The starting design is a nanobody modelled against a bacterial nucleotidyltransferase domain-containing protein. Its CDR2 sits against a stretch of loop and helix, while CDR1, CDR3 and several framework residues cover the neighbouring surface. Structures and effects on binding all come from computational prediction, and none has been measured.

Target: MTTTAHNSQFSLPVEAVAQIQHILATHANIDKALLYGSRAMGTHRPGSDIDLTLIGNIPDDEVQQLIQELEETPLPYKFDVSCMSDIDNASLIDHIQRRGIVFYEK

Starting nanobody: QVQLVETGGGLVQAGGSLRLSCATSGFIANVVFTGWYRQAPGKERELVASISDRGKIAYADSVKGRFTISRDNAKNTISLEMNSLKPDDTAVYYCNIFVAGSGYEQNWGQGTQVTVSS

Modelled complex:
């Protein structure tokens, strides 16, 4: 699991990034995924959440399936996954618009 | 190119009301959020209110209960009703559109000044 390479943009090991991106890519309805929170800002601790928000016309049951797929990986992270269009917290929206980075693009 | 035109700003006494309007023109596809930001002198621009393409509404804590955002899709307009205005609400108010599909983009209007005197 330990990688010799670290992706400083995402604050994650390169192999973890590749595995998460691969899972996202199996979902054709996902146009983009934005990373936000501590990993996007470089302030995370080991084991901190991976905060993703999805852009696309993604049914609720597909979002739940994605969460299950991510949690079934051997990666030592908790995933917080949302659809950007469903967010109703102004501070979170503002944070994502200021600090969010494109993690995956179809 | 999308064009955004804000109207309705002005000078008002504390406790007063204003209604801002934002007209949108041009082709707009894959809109994720529309809404209002404001920028006070010496401060960063901040989100005031937004509506998502799924109809989710968000307000900054500082304006909850005083401001109401609404959208009229038939007229391609977004409005912000501002009640119980305070001097701290003084700012330039900008209409904003967040677009996906062709890229991660924000589109801004020119802004309208709101000044609240005590």

Numbering is sequential along each chain, with no antibody scheme. The binder's Val32, Phe33 and Phe98 gather around target Met84, and its Ser52 and Asp53 hydrogen-bond to target Ser85. Each step mutates the parent, meaning the best design so far.

The first step changes serine 52 to lysine and glycine 101 to arginine, which is predicted to make the binder far less sticky. Ser52 had bonded to the backbone of target Ser85, while Gly101 in CDR3 only grazed target Lys32. The variant finds no reliable pose. Crowding at 52 or charge repulsion at 101 could be responsible.

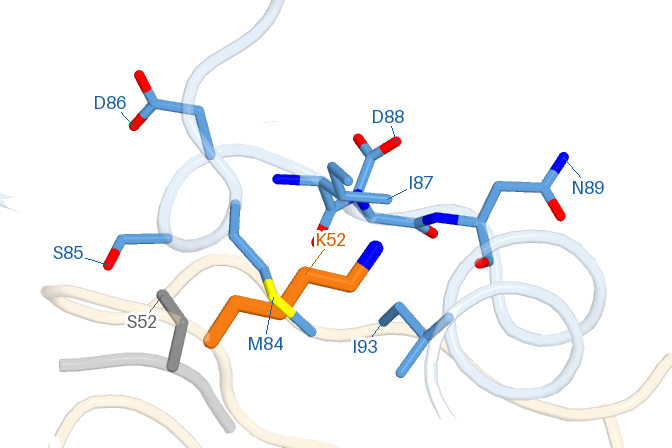
Serine 52 to lysine, overlaid on the parent's pose near target Met84, Ser85 and Asp86, with the old side chain gray, the new one orange and target residues blue. These views use one predicted model apiece and draw its polar contacts as dashes; some don't hold up in repeat predictions, and the text doesn't count them.

With tyrosine 104 changed to valine, the modelled interaction is strengthened. This CDR3 residue trades a glancing contact with target Gln97 for light ones with target Leu34 and Val102. A compact hydrophobic side chain may suit those greasy strand residues better. The variant becomes the parent.

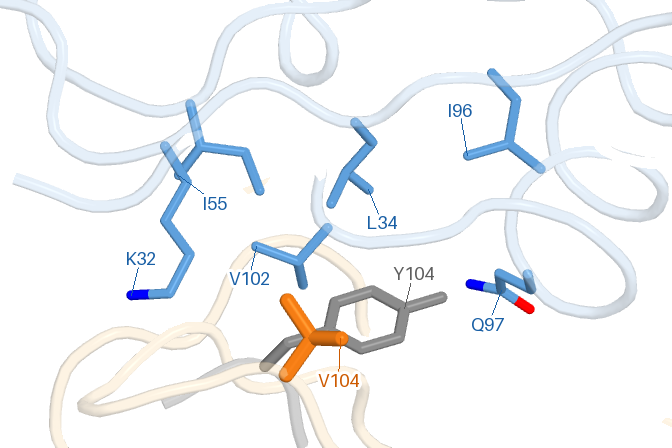
Tyrosine 104 to valine, with target Leu34, Gln97 and Val102.

Arginine 54 to leucine with glutamine 106 to serine comes out as affinity-reducing in the prediction. Arg54 in CDR2 made a salt bridge with target Asp86 and a hydrogen bond to the backbone of target Gly56. Leucine can make neither and only rests against target Ser85. Ser106 gains a hydrogen bond to target Gln97, so the lost arginine is the likelier cause.

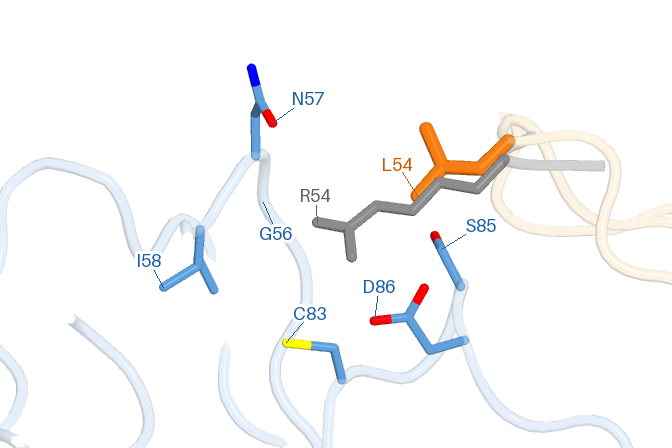
Arginine 54 to leucine, with target Gly56, Ser85 and Asp86.

Changing phenylalanine 33 to tyrosine and serine 50 to arginine is expected to leave the binder far less sticky. Phe33 in CDR1 lay against target Met84 and Ile93, and Ser50 in CDR2 just reached that same isoleucine. No convincing pose emerges. Both mutations bring bulk and polar groups to a hydrophobic patch, so either could be at fault.

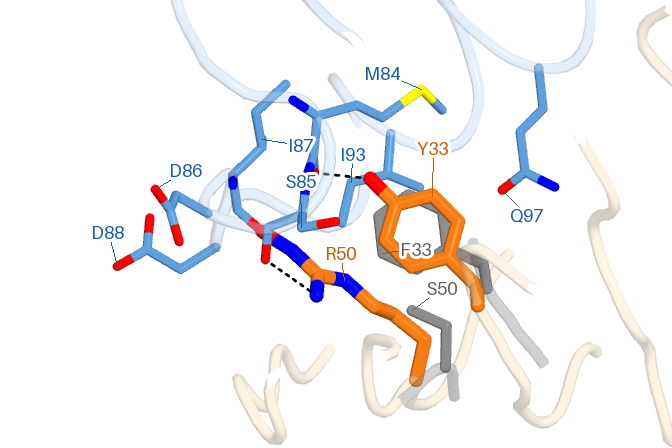
Phenylalanine 33 to tyrosine and serine 50 to arginine, with target Met84, Ile93 and Gln97.

In the phenylalanine 98 to leucine variant, the computed interaction is weakened. The CDR3 ring spanned target Met84 and Gln97, whereas leucine only brushes target Ile55. The binder's Ala100 also loses its packing against Ile55. A new backbone hydrogen bond to target Lys32 does not compensate, suggesting that the ring's breadth matters.

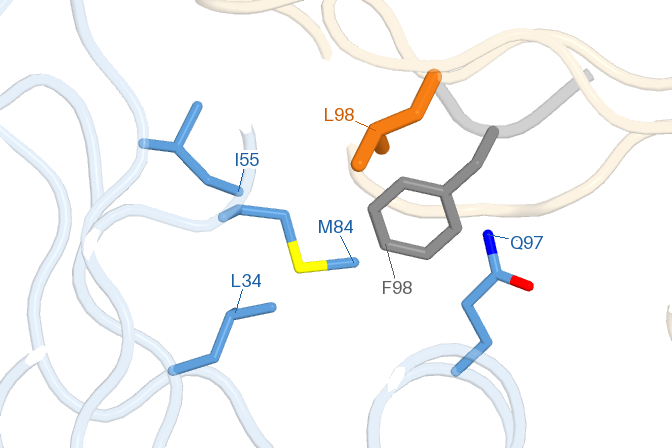
Phenylalanine 98 to leucine, with target Ile55, Met84 and Gln97.

Alanine 58 to proline is predicted to be affinity-reducing. Proline keeps this CDR2 position's packing with target Asp88 and Ala90 and adds target Asn89, so the contacts do not explain the drop. Its rigid ring may strain the binder's backbone.

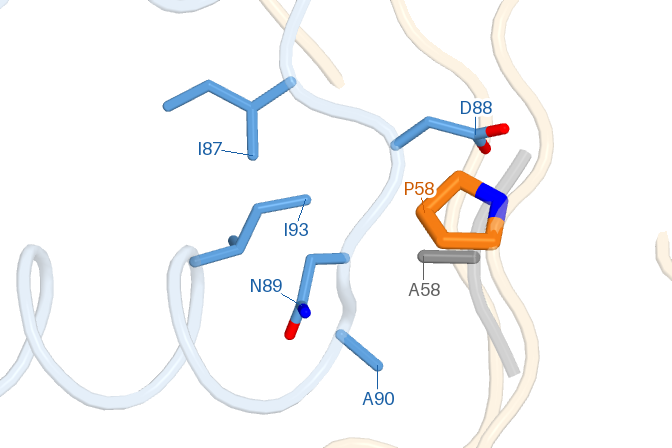
Alanine 58 to proline, with target Asp88, Asn89 and Ala90.

Serine 52 to glycine with glycine 103 to threonine renders the modelled binder far less sticky. Without the serine hydroxyl, the hydrogen bond to target Ser85 disappears, and the binder's Arg54 stops packing against target Ser85 and Asp86. Thr103 merely grazes target Lys32. Although the binder's Lys56 gains a salt bridge to target Asp88, CDR2 seems to have lost an anchor.

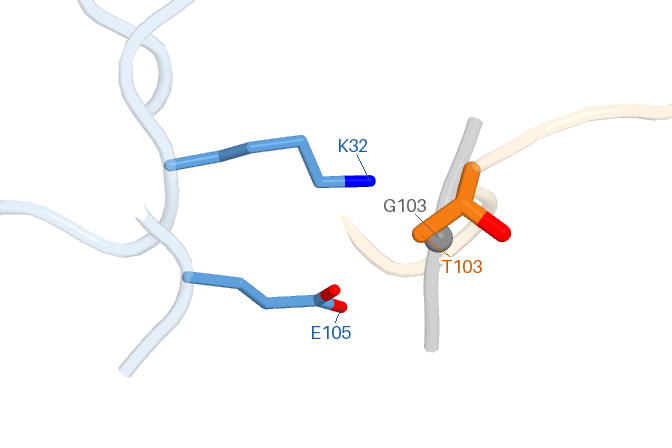
Glycine 103 to threonine, with target Lys32 and Glu105.

When aspartate 53 and arginine 54 both become glycine, the predicted interaction is greatly weakened. Neither position keeps a steady contact, so Asp53's hydrogen bond to target Ser85 goes along with Arg54's salt bridge to target Asp86. Adjacent glycines may also loosen the loop.

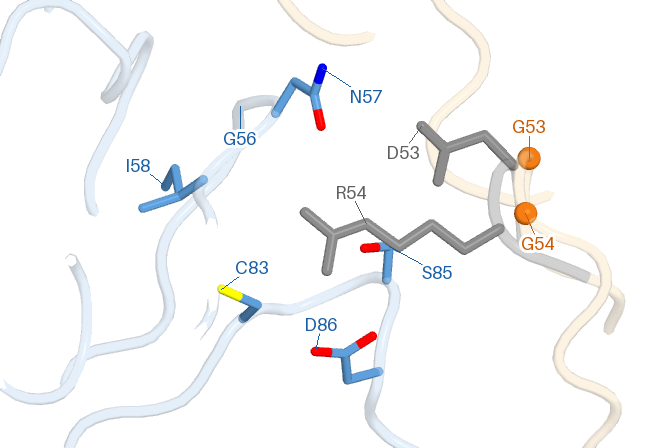
Aspartate 53 and arginine 54 to glycine, with target Gly56, Ser85 and Asp86.

Phenylalanine 33 to isoleucine with isoleucine 57 to leucine is computed to be affinity-enhancing. Ile33 meets target Met84 and Ile93 just as the ring did, and position 57 in CDR2 still only skims target Asp88. The binder's Ala100 even loses its packing with target Ile55, so the contacts leave the gain unexplained. Position 33 apparently need not be aromatic. Both mutations pass into the parent.

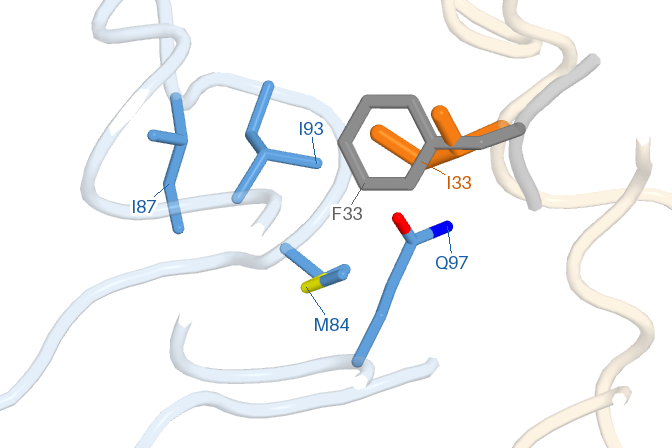
Phenylalanine 33 to isoleucine, with target Met84 and Ile93.

Glycine 103 to leucine should leave the binder about as sticky as before. Where glycine hardly touched target Lys32, leucine packs against target Leu34, Gly100, Ile101 and Val102. Extra contact is no guarantee of improvement, and the parent keeps its glycine.

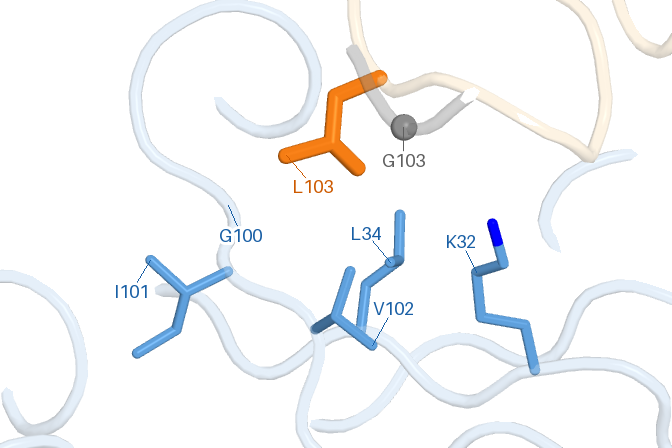
Glycine 103 to leucine, with target Leu34, Gly100, Ile101 and Val102.

In the variant with leucine 57 to proline and serine 102 to alanine, the modelled interaction is preserved. Position 57 stays at the fringe of target Asp88. Position 102 swaps a faint contact with target Lys32 for a hydrogen bond between its backbone and that of target Gly100. Neither old side chain looks essential, and the parent is unchanged.

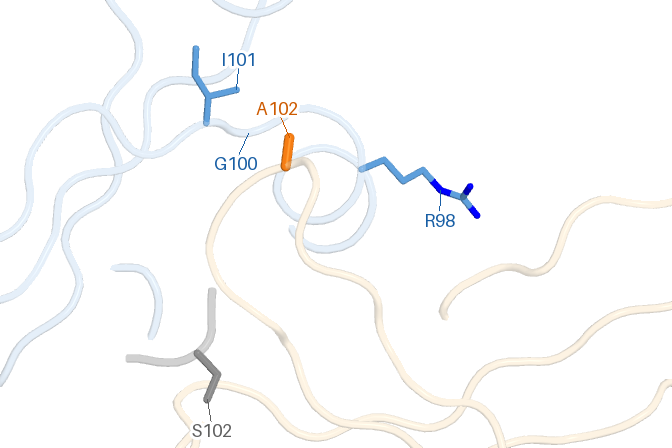
Serine 102 to alanine, with the old binder overlaid on the new pose near target Arg98, Gly100 and Ile101.

Serine 52 to leucine is predicted to be strongly affinity-reducing. The bond to the backbone of target Ser85 has no donor left in the side chain, and no dependable pose is found. Here the mutation stands alone, which supports the idea that this spot needs a small polar residue.

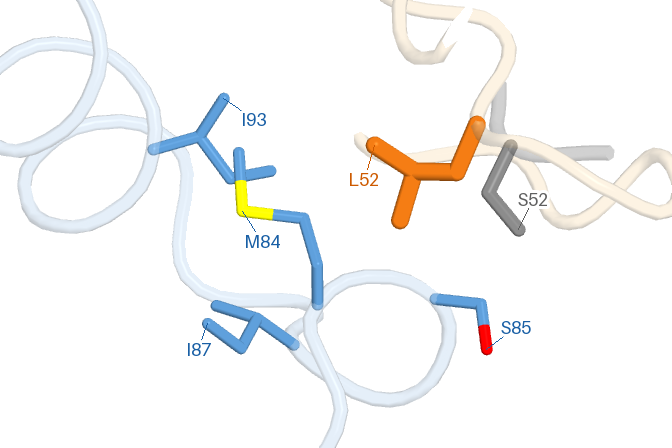
Serine 52 to leucine, with target Met84, Ser85 and Ile93.

Serine 52 to histidine with glycine 101 to aspartate leaves the binder far less sticky in the prediction. Histidine packs against target Met84 and Ser85 but lacks the serine's hydrogen bond. The binder's Asp53 loses its bond too, and Arg54 loses packing, as though the ring pushes CDR2 away. Asp101 only grazes target Lys32, though its share of the loss is unknown.

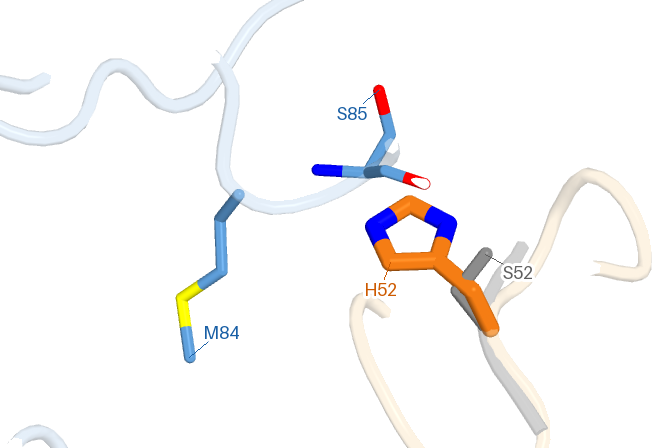
Serine 52 to histidine, with target Met84 and Ser85.

With valine 99 to serine and serine 102 to aspartate, the computed interaction is strengthened. Position 99 has no steady target contact before or after, and Asp102 lands near target Glu105, a seemingly unfavorable pairing of like charges. The benefit may come from CDR3 settling differently: its Ala100 now packs against target Lys32 and Ile55, and its Gly101 backbone bonds to that lysine. The pair is carried forward.

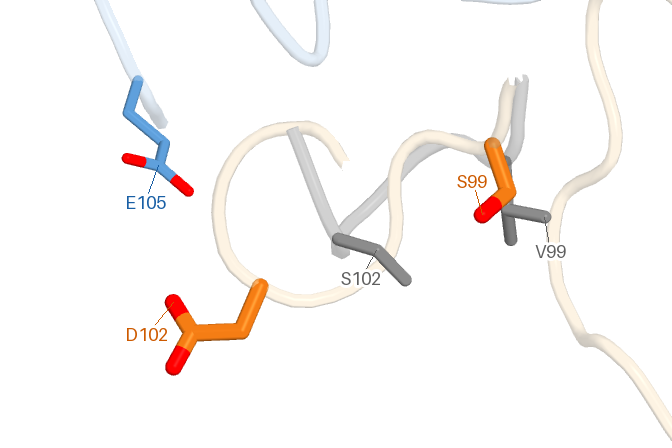
Serine 102 to aspartate and valine 99 to serine, with the old binder overlaid on the new pose near target Glu105.

Aspartate 102 to proline with valine 104 to isoleucine is predicted to be affinity-neutral. Proline removes the like charge beside target Glu105, and isoleucine packs against target Leu34 and Val102 as valine did. The aspartate's charge therefore seems to matter little. The parent stays.

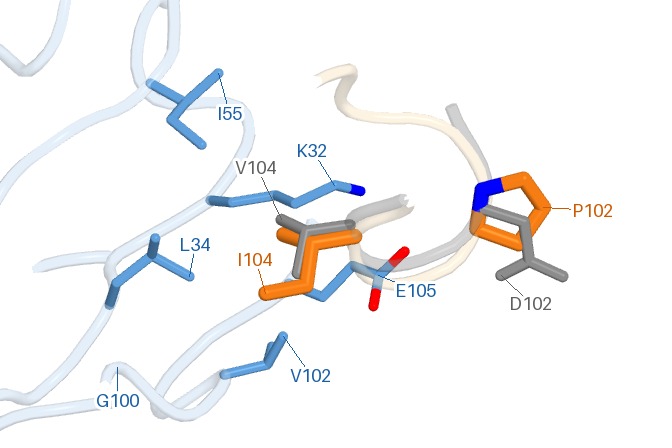
Valine 104 to isoleucine and aspartate 102 to proline, with target Leu34, Val102 and Glu105.

Tyrosine 59 to methionine with glycine 101 to proline makes the modelled binder no more or less sticky. Position 59 in CDR2 remains only just in reach of target Ala90. Pro101 gives up the backbone hydrogen bond to target Lys32, which suggests that bond is dispensable. Neither mutation is kept.

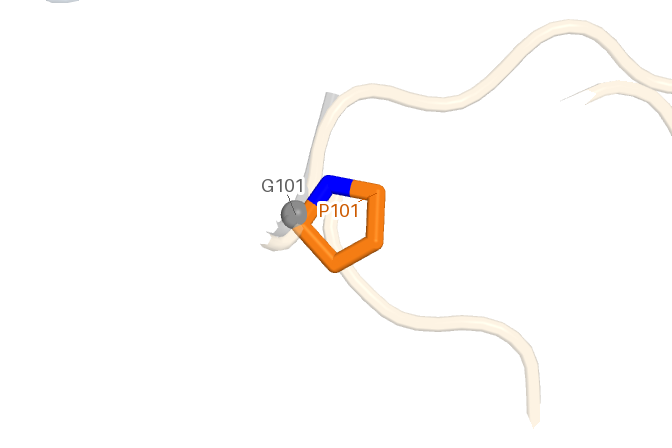
Glycine 101 to proline, with no target residue close enough to be drawn.

In the variant with leucine 57 to histidine and tyrosine 59 to phenylalanine, the predicted interaction is preserved. The positions still only skim target Asp88 and Ala90, respectively, which probably explains their tolerance. The parent stands.

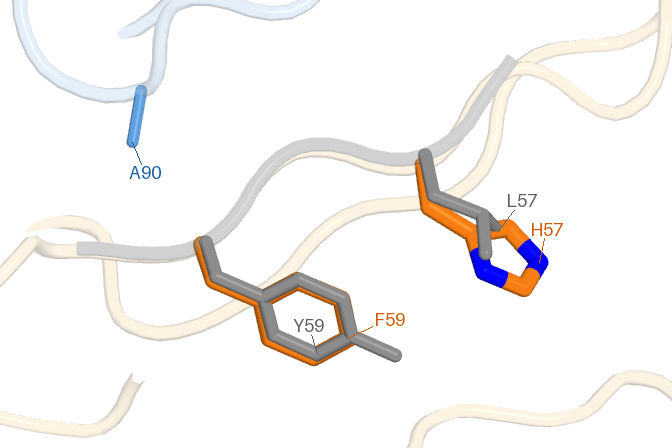
Leucine 57 to histidine and tyrosine 59 to phenylalanine, with target Ala90.

The best design combines phenylalanine 33 to isoleucine, isoleucine 57 to leucine, valine 99 to serine, serine 102 to aspartate and tyrosine 104 to valine. It has a confidently modelled interface and is predicted to bind far better than the start.

Final nanobody: QVQLVETGGGLVQAGGSLRLSCATSGFIANVVITGWYRQAPGKERELVASISDRGKLAYADSVKGRFTISRDNAKNTISLEMNSLKPDDTAVYYCNIFSAGDGVEQNWGQGTQVTVSS

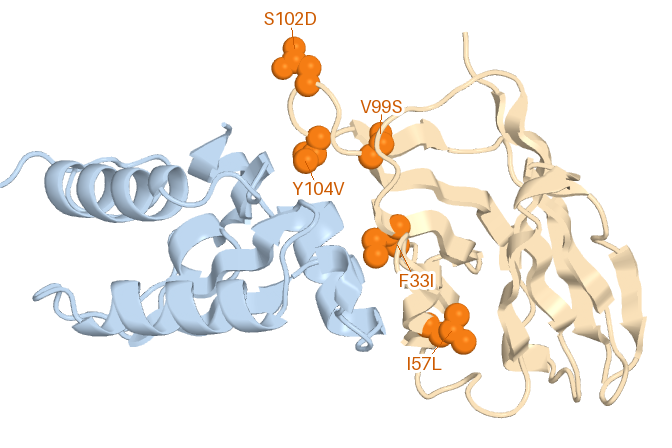
The final complex, with the target pale blue, the binder pale orange and side chains that differ from the start as orange spheres.

The predictions favor a binder that keeps its polar grip on target Ser85 and Asp86, using a small hydrogen-bonding serine at 52, aspartate at 53 and positively charged arginine at 54. Around target Met84 and Ile93, they favor a hydrophobic residue such as isoleucine at 33 and an aromatic ring at 98. Valine or isoleucine at 104 suits target Leu34 and Val102. The framework's Tyr37, Arg45 and Leu47 also hold the target's helix from Ala90 to Arg98, though they go untested.

Binder positions 57, 59 and 102 appear to allow variety. The predictions argue against replacing Ser52, stripping the polar side chains from 53 and 54, shrinking Phe98 to leucine, putting proline at 58, or adding polar bulk at 33 and 50 together.